Q: A lone serine interrupts a run of alanines on one strand of the target, preprotein translocase subunit SecB from Sphaerisporangium.

The target sequence is: MTTGKEPPGAVDALVERISDRVELQDITPVAFSAERLKPGDGVELKMALASAAATADGSLSYKFDLTGRVLDGDDESIVTFSVSMVVTYVPRDPDHEALTEDTSALKVFGEQVAWVEVYPYLREAVQAVLGRLRIHAFQLPMLRPASGLEADVTG

The starting nanobody is: QVQLVESGGGLVQAGGSLRLSCAVSGRTFSDYNYGWFRQAPGKEREFVAGIESSGGSTYVADSAKGRFTISRDNAKNSVYLQMDSLKPEDTALYYCAASNWWPLSGPFRGGFFDYWGQGTQVTVSS

Folding the sequences together gives this model.
Amino acid sequence: MTTGKEPPGAVDALVERISDRVELQDITPVAFSAERLKPGDGVELKMALASAAATADGSLSYKFDLTGRVLDGDDESIVTFSVSMVVTYVPRDPDHEALTEDTSALKVFGEQVAWVEVYPYLREAVQAVLGRLRIHAFQLPMLRPASGLEADVTG
Amino acid sequence: QVQLVESGGGLVQAGGSLRLSCAVSGRTFSDYNYGWFRQAPGKEREFVAGIESSGGSTYVADSAKGRFTISRDNAKNSVYLQMDSLKPEDTALYYCAASNWWPLSGPFRGGFFDYWGQGTQVTVSS
């Protein structure tokens, strides 16, 4: 069943239109932090994602803030951490018209393109910040839509 | 840089109305997304309502839906929160905030807003 507001093909067309206008410039680490609260290797990792978009002068950027807690067998946090990254897209043709998509199109592009671009970098960054605290048992799960990242991860 | 000054708070009886104002000074008013947040004593700051820089689309938290309306006036460089049918639970310090970033996933988080006012107190008596 199609809706009168957004036919099934409209999402693909919005993503395609943006993809044809911009190219990936950079995936920029913004901030990393990790703090050991008490000793141990942990048995569970809980994470939460928040994301946002910005446009400026034809460029399109997405900020991804991933926070997490490593828990012990008593469900107490032994480590907290955060990783923040920005994915930036620039116009393919600097003489092309400025990108004028509305917020809903920017959201779809973020979920279907920018999230896919940033995910391996977030996975590496989580391993790096936890590894500095000598915690090696956890990986981010298989790639899923950004809204699904609230799931627990066990080592 | 941008500066935000809230006004219009005060004491009101339950069922009453207030209009909060946020005067915005500094660089370009129209480039920012704006939000209203509130914080009651002993509670975390929470999102109340937001308005986009382009198009003027608005968003209202479930706790305020149908009762609160956010708006902006580009000629006066001001953002407003119209609060109707006020309840004692609405008692809080109300903050205006601005960001170049529009939150996309998850609830509107204060962490995506870069500029904050000092707050204006709203007290709703029963």
């Amino acid at each position: 069943m199609t809706t009168g507001k957004e036919p099934p093909g409209a999402v693909d067309a919005l993503v395609e239109r943006i993809s044809d206008r911009v190219e990936l410039q950079d995936i920029t680490p913004v901030a990393f932090s990790a703090e050991r609260l008490k000793p141990g290797d942990g048995v569970e990792l809980k994470m939460a994602l928040a994301s946002a978009a910005a446009t400026a002068d034809g460029s399109l950027s997405y900020k991804f803030d991933l926070t997490g807690r490593v828990l012990d067998g008593d469900d107490e946090s032994i480590v907290t951490f955060s990783v923040s990254m920005v994915v930036t897209y620039v116009p393919r043709d600097p003489d092309h018209e400025a990108l004028t998509e509305d917020t809903s199109a920017l959201k779809v592009f973020g979920e279907q393109v920018a999230w896919v671009e940033v995910y391996p970098y977030l996975r590496e960054a989580v391993q790096a910040v936890l590894g500095r605290l000598r915690i090696h048992a956890f990986q981010l799960p298989m790639l899923r839509p950004a809204s699904g990242l609230e799931a627990d991860v066990t080592g | 840089q941008v500066q935000l000054v809230e006004s219009g708070g005060g004491l009101v009886q339950a069922g009453g109305s207030l209009r909060l104002s946020c005067a915005v000074s500094g660089r370009t008013f129209s480039d920012y997304n704006y939000g209203w947040f509130r914080q009651a004593p002993g509670k975390e700051r929470e999102f109340v309502a937001g308005i986009e820089s382009s198009g003027g689309s608005t968003y209202v938290a479930d706790s305020a839906k149908g009762r609160f309306t956010i708006s902006r006036d580009n000629a006066k460089n001001s953002v407003y929160l119209q609060m109707d049918s006020l309840k004692p639970e609405d008692t809080a310090l109300y903050y205006c905030a601005a960001s170049n970033w529009w939150p996309l996933s998850g609830p509107f988080r204060g962490g995506f807003f870069d500029y904050w006012g000092q707050g204006t107190q709203v007290t709703v008596s029963s």

How does the binder meet that serine?

A: Mainly through CDR3. With each chain numbered sequentially, binder L104 and S105 form backbone hydrogen bonds with that serine, target S51, and binder W102 does the same with target A53. Binder W101 lies across target A52 to A54, S61 to K63 and V86, while binder F112 covers target A50 to A52. From CDR2, E52 hydrogen-bonds to target T103 in a helix. All structures and outcomes here are computational estimates, and none has been measured.

Q: The first trial mutates the binder's CDR3 with N100D, P103L, L104G and D114L. What happens?

A: Predicted affinity is far lower, and no reliable pose emerges. Binder L104 originally rests against target A52, A53, Y62 and K107, whereas the other three contribute little contact. Glycine removes that side chain, and losing proline may loosen the loop, but the four effects cannot be separated.

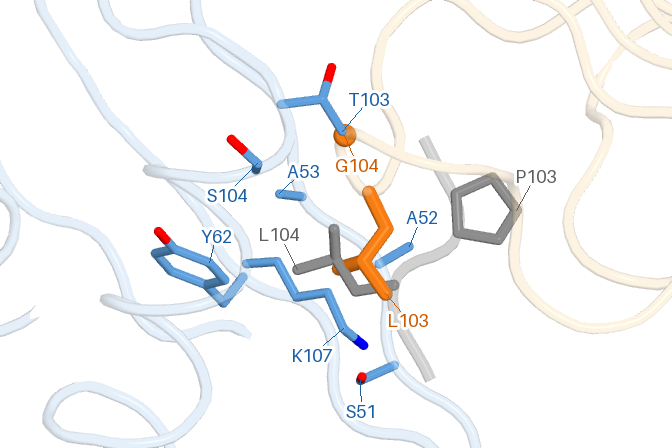
L104G and P103L are overlaid on the earlier pose near target S51, Y62 and K107, with old side chains gray, new ones orange and target residues blue. Throughout, dashed lines are the polar contacts of just the one model drawn; some don't hold up in repeat predictions, and the text doesn't count them.

Q: What about F112G alone?

A: The predicted effect is strongly negative. The phenylalanine ring covers target A50, S51 and A52, and without it the binder cannot be placed with confidence. Such small target side chains probably leave a flat surface that a ring can cover and glycine cannot.

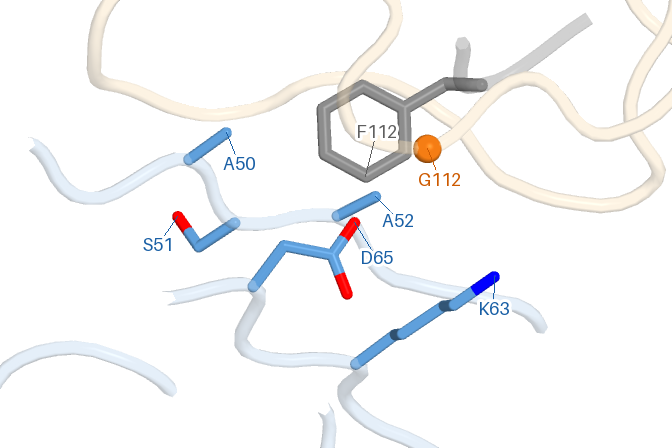
F112G is shown beside target A50, S51, A52, K63 and D65.

Q: And W101E?

A: It is a much poorer predicted binder, with no dependable pose. Tryptophan spans the target's alanine strand and neighboring Y62, K63 and V86. Glutamate is smaller and charged, a likely mismatch for this largely nonpolar patch.

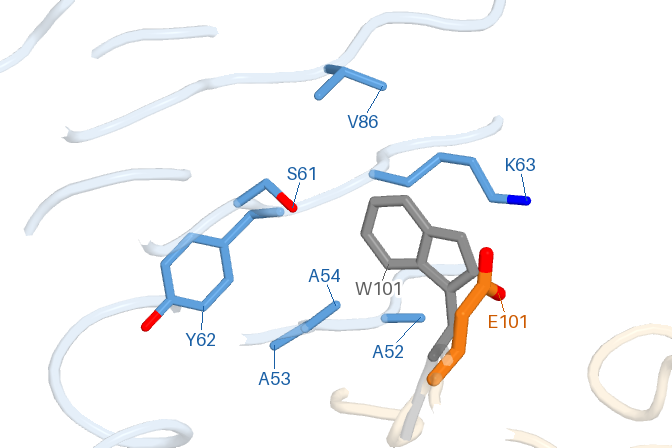
W101E is shown with target A52 to A54, Y62 and V86.

Q: How does G55D in CDR2 fare together with N100K and W102P?

A: Predicted affinity is lower, and the pose is uncertain. Binder W102 pairs its backbone with target A53, and proline, lacking an amide hydrogen, may disrupt that pairing. The new charges could also contribute, although binder G55 and N100 have little or no target contact.

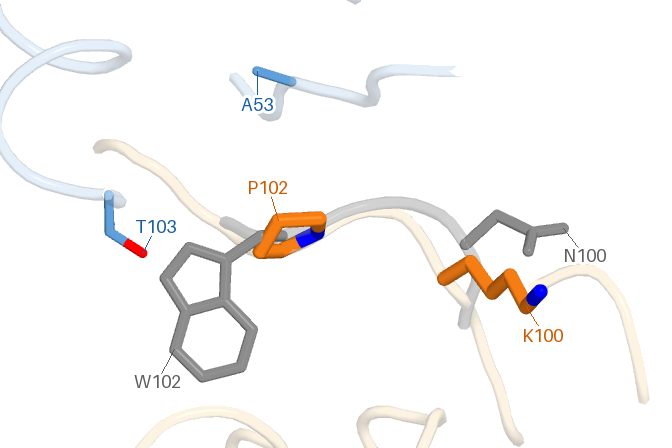
W102P and N100K appear near target A53 and T103.

Q: What comes of W101F, P103I, S105G and F112D?

A: This is a far poorer predicted binder, and its placement is unresolved. The set shrinks one broadly contacting ring, replaces another with a charge, and removes the binder S105 hydroxyl that bonds to target S51. Any of these, or the lost proline, could matter.

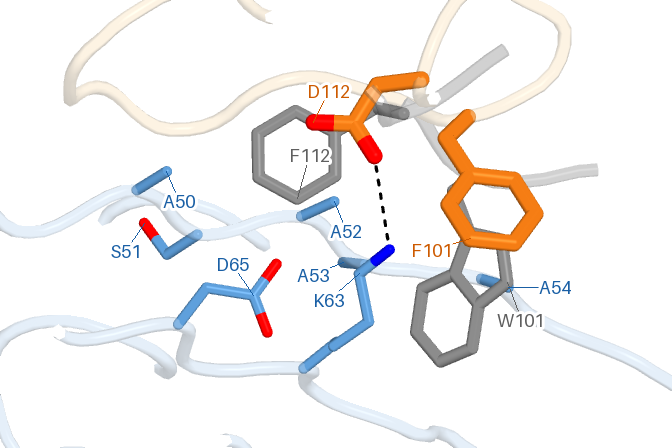
W101F and F112D are drawn against target A50 to A54, K63 and D65.

Q: Still on the starting design, what does L104T do?

A: Predicted affinity is higher, so this becomes the template, the design that further mutations build on. Threonine keeps the backbone pairing with target S51 and adds hydrogen bonds to that serine's backbone and side chain. It gives up target Y62 but stays against A52, A53 and K107. Elsewhere, binder R109 gains a bond to target T67, and the binder S105 side chain loses its bond to S51. A small hydroxyl-bearing residue seems to suit this polar spot among the alanines.

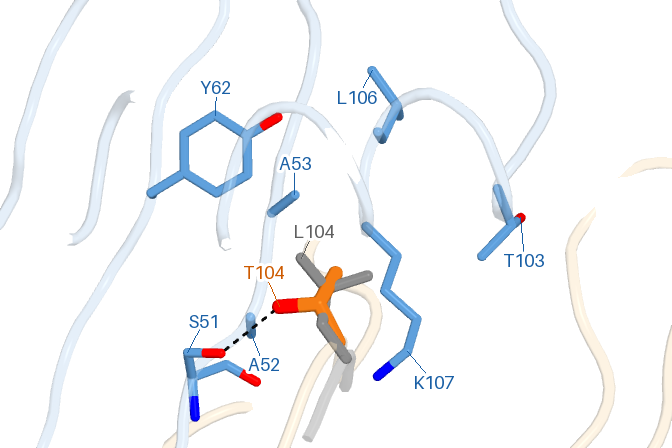
L104T is shown with target S51, A52, A53, Y62 and K107.

Q: Suppose that template takes N100T, T104K, G106F and F112W.

A: The predicted effect is sharply negative, with no trustworthy pose. Lysine removes the threonine hydroxyl near target S51. The larger rings may also crowd the strand, where binder G106 grazes target L49 and A50 and binder F112 already fits closely. No single cause is isolated.

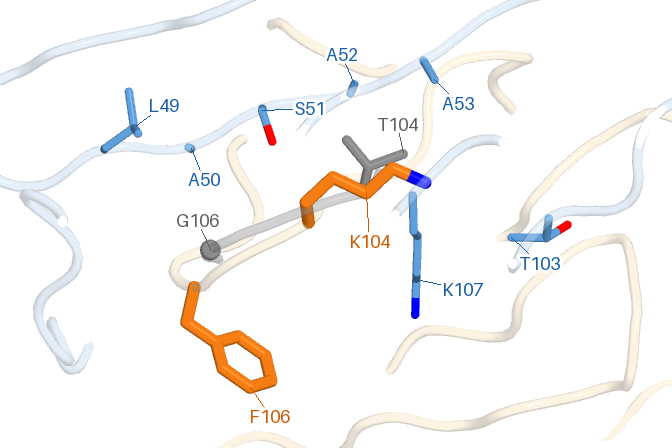
T104K and G106F appear alongside target L49 to A53 and K107.

Q: What about W102S, T104I and G111S?

A: That is a better predicted binder, and all three enter the template. Binder S102 keeps the backbone bond to target A53 but loses tryptophan's contact with T103. Binder I104 trades the hydroxyl's bonds for nonpolar contact that includes target Y62. Where glycine only brushes target K63, binder S111 bonds to K63 through its backbone and to D65 through its side chain. These gains may outweigh the bonds lost from binder S105 to target S51 and binder R109 to target T67, but the credit belongs to the set.

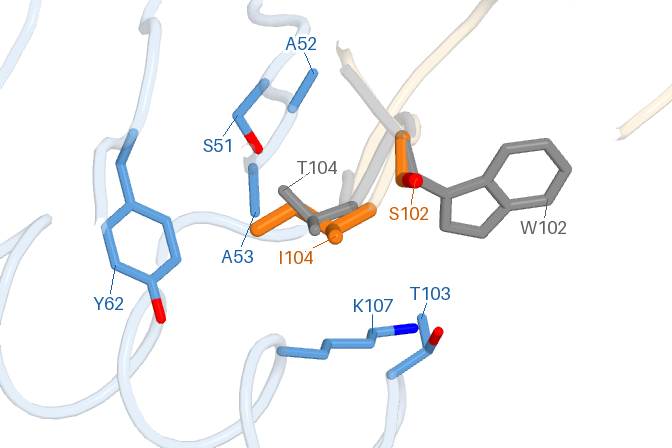
T104I and W102S are shown near target S51, A53, Y62 and T103.

Q: What if I104T restores the threonine?

A: Predicted affinity is about the same, and the template keeps I104. Threonine adds hydrogen bonds to target S51 and A52 while losing contact with Y62. Polar bonding and nonpolar packing appear to be roughly an even trade between these two beta-branched residues.

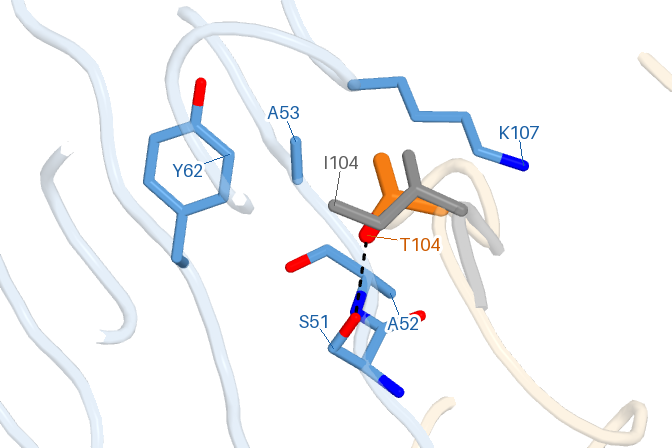
I104T is drawn with target S51, A52, A53, Y62 and K107.

Q: How do S102Q, I104L, R109Y and D114E turn out?

A: Their predicted effect is negative. Backbone pairing with target A53 and S51 persists, binder Y109 rests on target A50 as arginine does, and binder position 114 still has no lasting contact. These nearly unchanged contacts do not explain the decline.

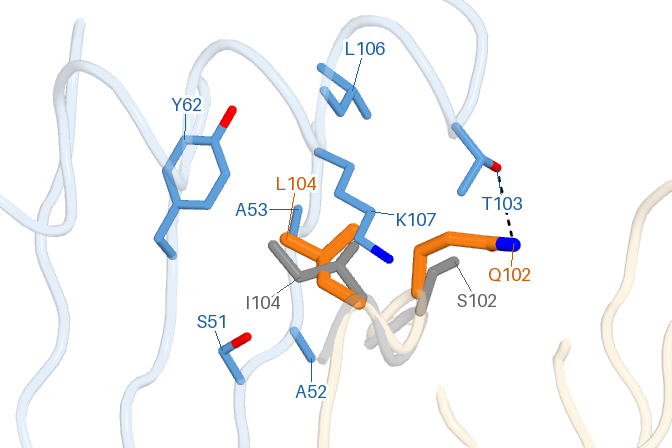
I104L and S102Q appear with target S51, A53, Y62 and K107.

Q: And S102E, S111N and F112S?

A: Predicted affinity is much lower. Binder E102 retains the backbone bond, but N111 loses serine's bonds to target K63 and D65, and binder S112 only skims the surface that phenylalanine covers. Binder P107 also comes off target A50. Weakening neighboring polar and aromatic contacts together is a plausible cause.

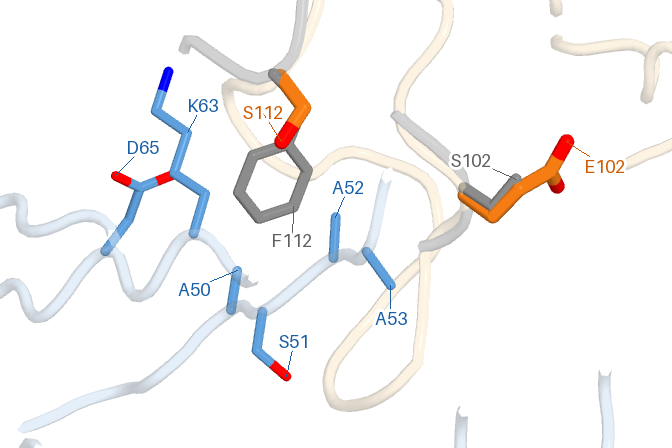
F112S and S102E are shown against target A50 to A53, K63 and D65.

Q: What does S111T do by itself?

A: The predicted effect is essentially neutral, so S111 stays. Threonine makes the same bonds to target K63 and D65, presumably because it also offers a short side chain with a hydroxyl. Binder R109 regains its bond to target T67 without evident benefit.

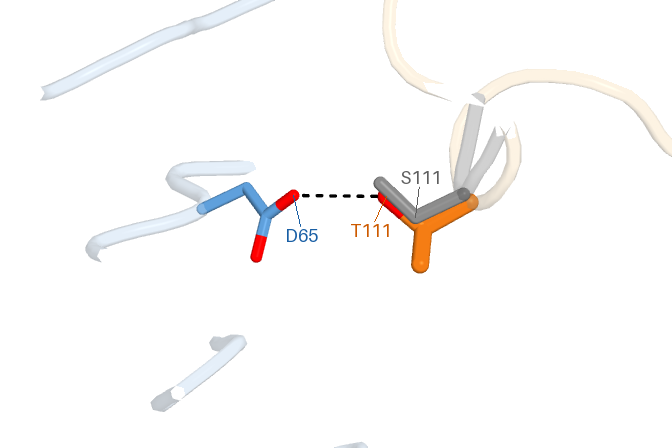
S111T is shown next to target D65.

Q: And R109F alone?

A: It makes a poorer predicted binder. Phenylalanine keeps arginine's contact with target A50 and also lies against D65. A flexible, positive side chain probably suits the surroundings of that acidic residue better than a nonpolar ring does, so extra contact need not help.

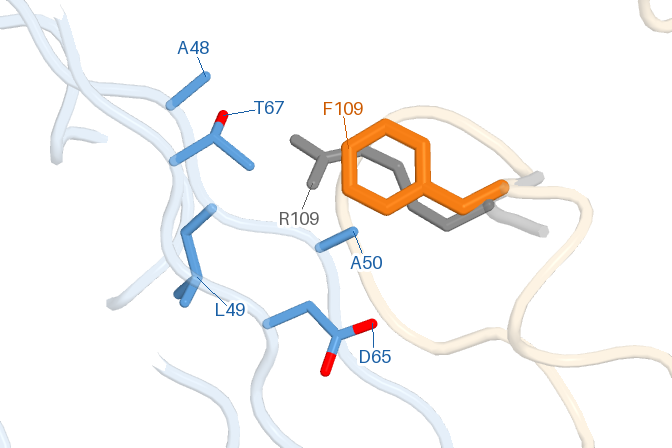
R109F is drawn near target A48, A50, D65 and T67.

Q: What follows from G106I, P107Y, R109L and F112L?

A: Predicted affinity is far lower, and no convincing pose remains. In the template, all four sit at or near target A50, with binder F112 extending to target K63 and D65. Replacing glycine and proline may reshape the loop just as it loses a charge and a ring.

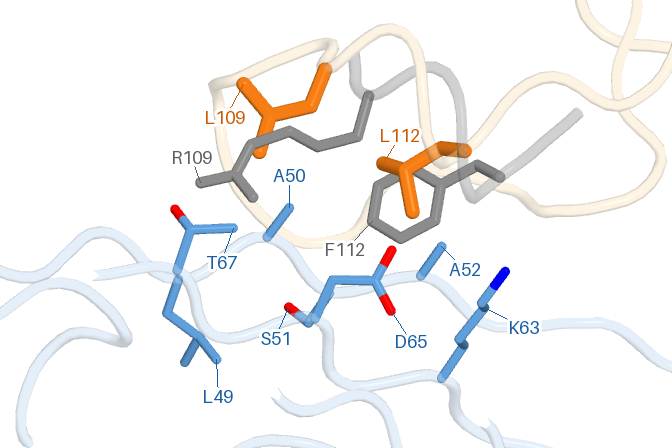
F112L and R109L appear beside target A50, K63, D65 and T67.

Q: How about P103I, P107F, R109M and F112L?

A: The predicted effect is heavily negative. Binder L112 holds target A50 and A52 but loses the ring's contact with S51, K63 and D65. Binder F107 meets target V153 instead of A50, binder M109 touches target A50 and T67, and binder I103 remains peripheral. Reduced coverage of the strands may be responsible, though no mutation is isolated.

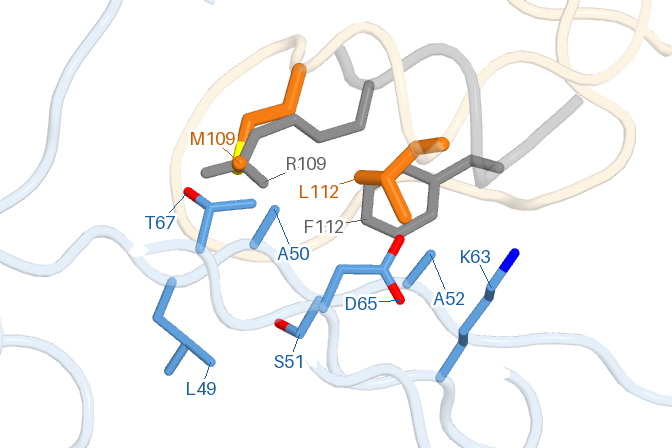
F112L and R109M are shown with target A50, A52, K63, D65 and T67.

Q: What is the result of S102D, G106D, R109E and D114M?

A: The variant is a much poorer predicted binder. Binder D102 still pairs with target A53, and binder E109 still meets target A50, but D106 loses glycine's light contact and binder P107 leaves A50. Binder M114 stays out of contact, and a new bond from binder S105 to the target S51 backbone does not compensate. Negative charge near target D65, or strain from replacing glycine, could explain this.

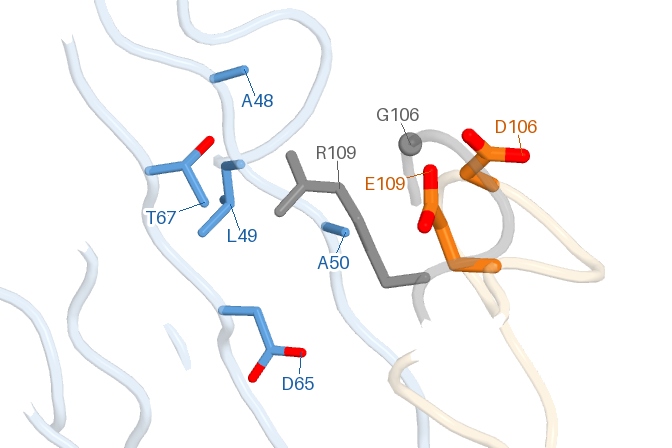
R109E and G106D are drawn near target A48 to A50, D65 and T67.

Q: What happens with N33Y and Y34M in CDR1, plus I104T and F113V?

A: Predicted affinity is higher, and the template takes all four. Binder T104 again bonds to target S51 and A52, the binder S105 backbone regains a bond to S51, and binder E52 engages target T103. Binder positions 33, 34 and 113 have no lasting target contact before or after. Since I104T alone is neutral, one or more of them probably matter, perhaps by adjusting how CDR3 sits, though the contacts do not show how.

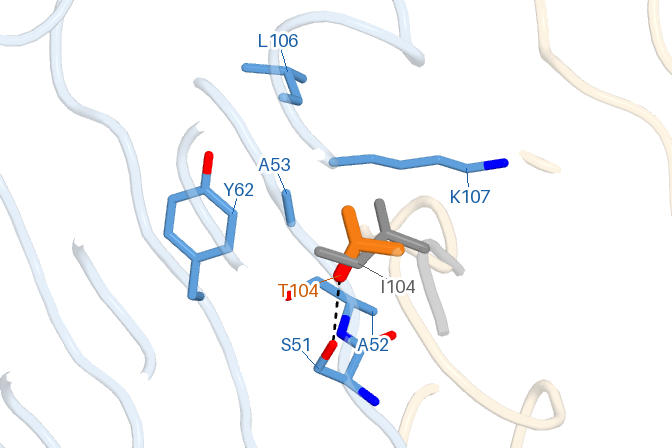
I104T is shown among target S51, A52, A53, Y62 and K107.

Q: And W101E, S102L, S105L and R109L on that template?

A: The predicted effect is strongly negative. Of tryptophan's broad footprint, binder E101 keeps only target A52. Binder L109 loses arginine's bonds to the backbone of target A48 and D65, and binder T104 loses some of its hold on A52 and A53. Binder L102 reaches target T103, L106 and K107, binder L105 reaches target E111 and A146, and binder E52 gains a salt bridge with target K107. These additions do not make up the difference, consistent with the earlier result for W101E alone.

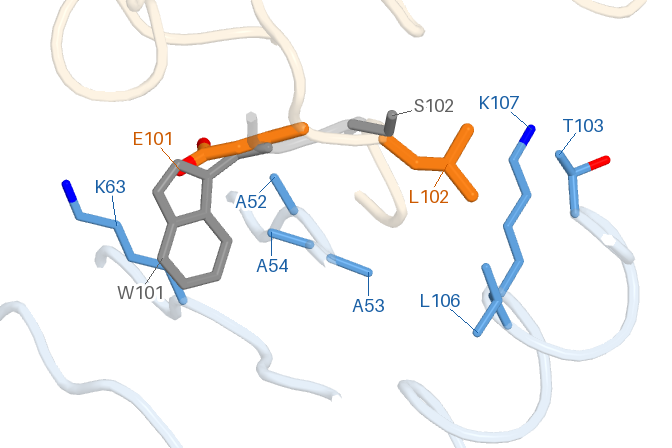
W101E and S102L appear with target A52, K63, T103, L106 and K107.

Q: Which design comes out best overall?

A: The template carrying N33Y, Y34M, W102S, L104T, G111S and F113V is a far better predicted binder than the start, with a confidently modelled interface.

Its sequence is: QVQLVESGGGLVQAGGSLRLSCAVSGRTFSDYYMGWFRQAPGKEREFVAGIESSGGSTYVADSAKGRFTISRDNAKNSVYLQMDSLKPEDTALYYCAASNWSPTSGPFRGSFVDYWGQGTQVTVSS

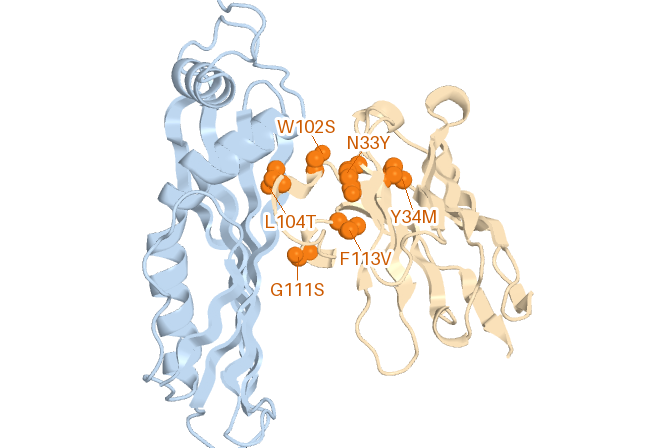
The whole final complex shows the target in pale blue, the binder in pale orange and side chains that differ from the start as orange spheres.

Q: What does this target want from a binder?

A: The predictions favor a CDR3 that pairs its backbone with target S51 and A53 through binder positions 102, 104 and 105, then covers the alanine-rich surface with aromatic side chains. Binder W101 and F112 have the clearest support, since a single mutation at either sharply lowers predicted affinity.

Around those rings, they favor threonine or isoleucine at binder 104, serine or threonine at 111 facing target K63 and D65, and arginine over phenylalanine at 109. Serine suffices at binder 102, binder P107 rests on target A50, and binder E52 adds a link to target T103. Residues outside the interface may help support the loop.

The predictions argue against shrinking either ring to a small or acidic side chain. On the less certain evidence of combined mutations, they also disfavor proline at binder 102, replacing G106 or P107, and placing negative charge near target D65.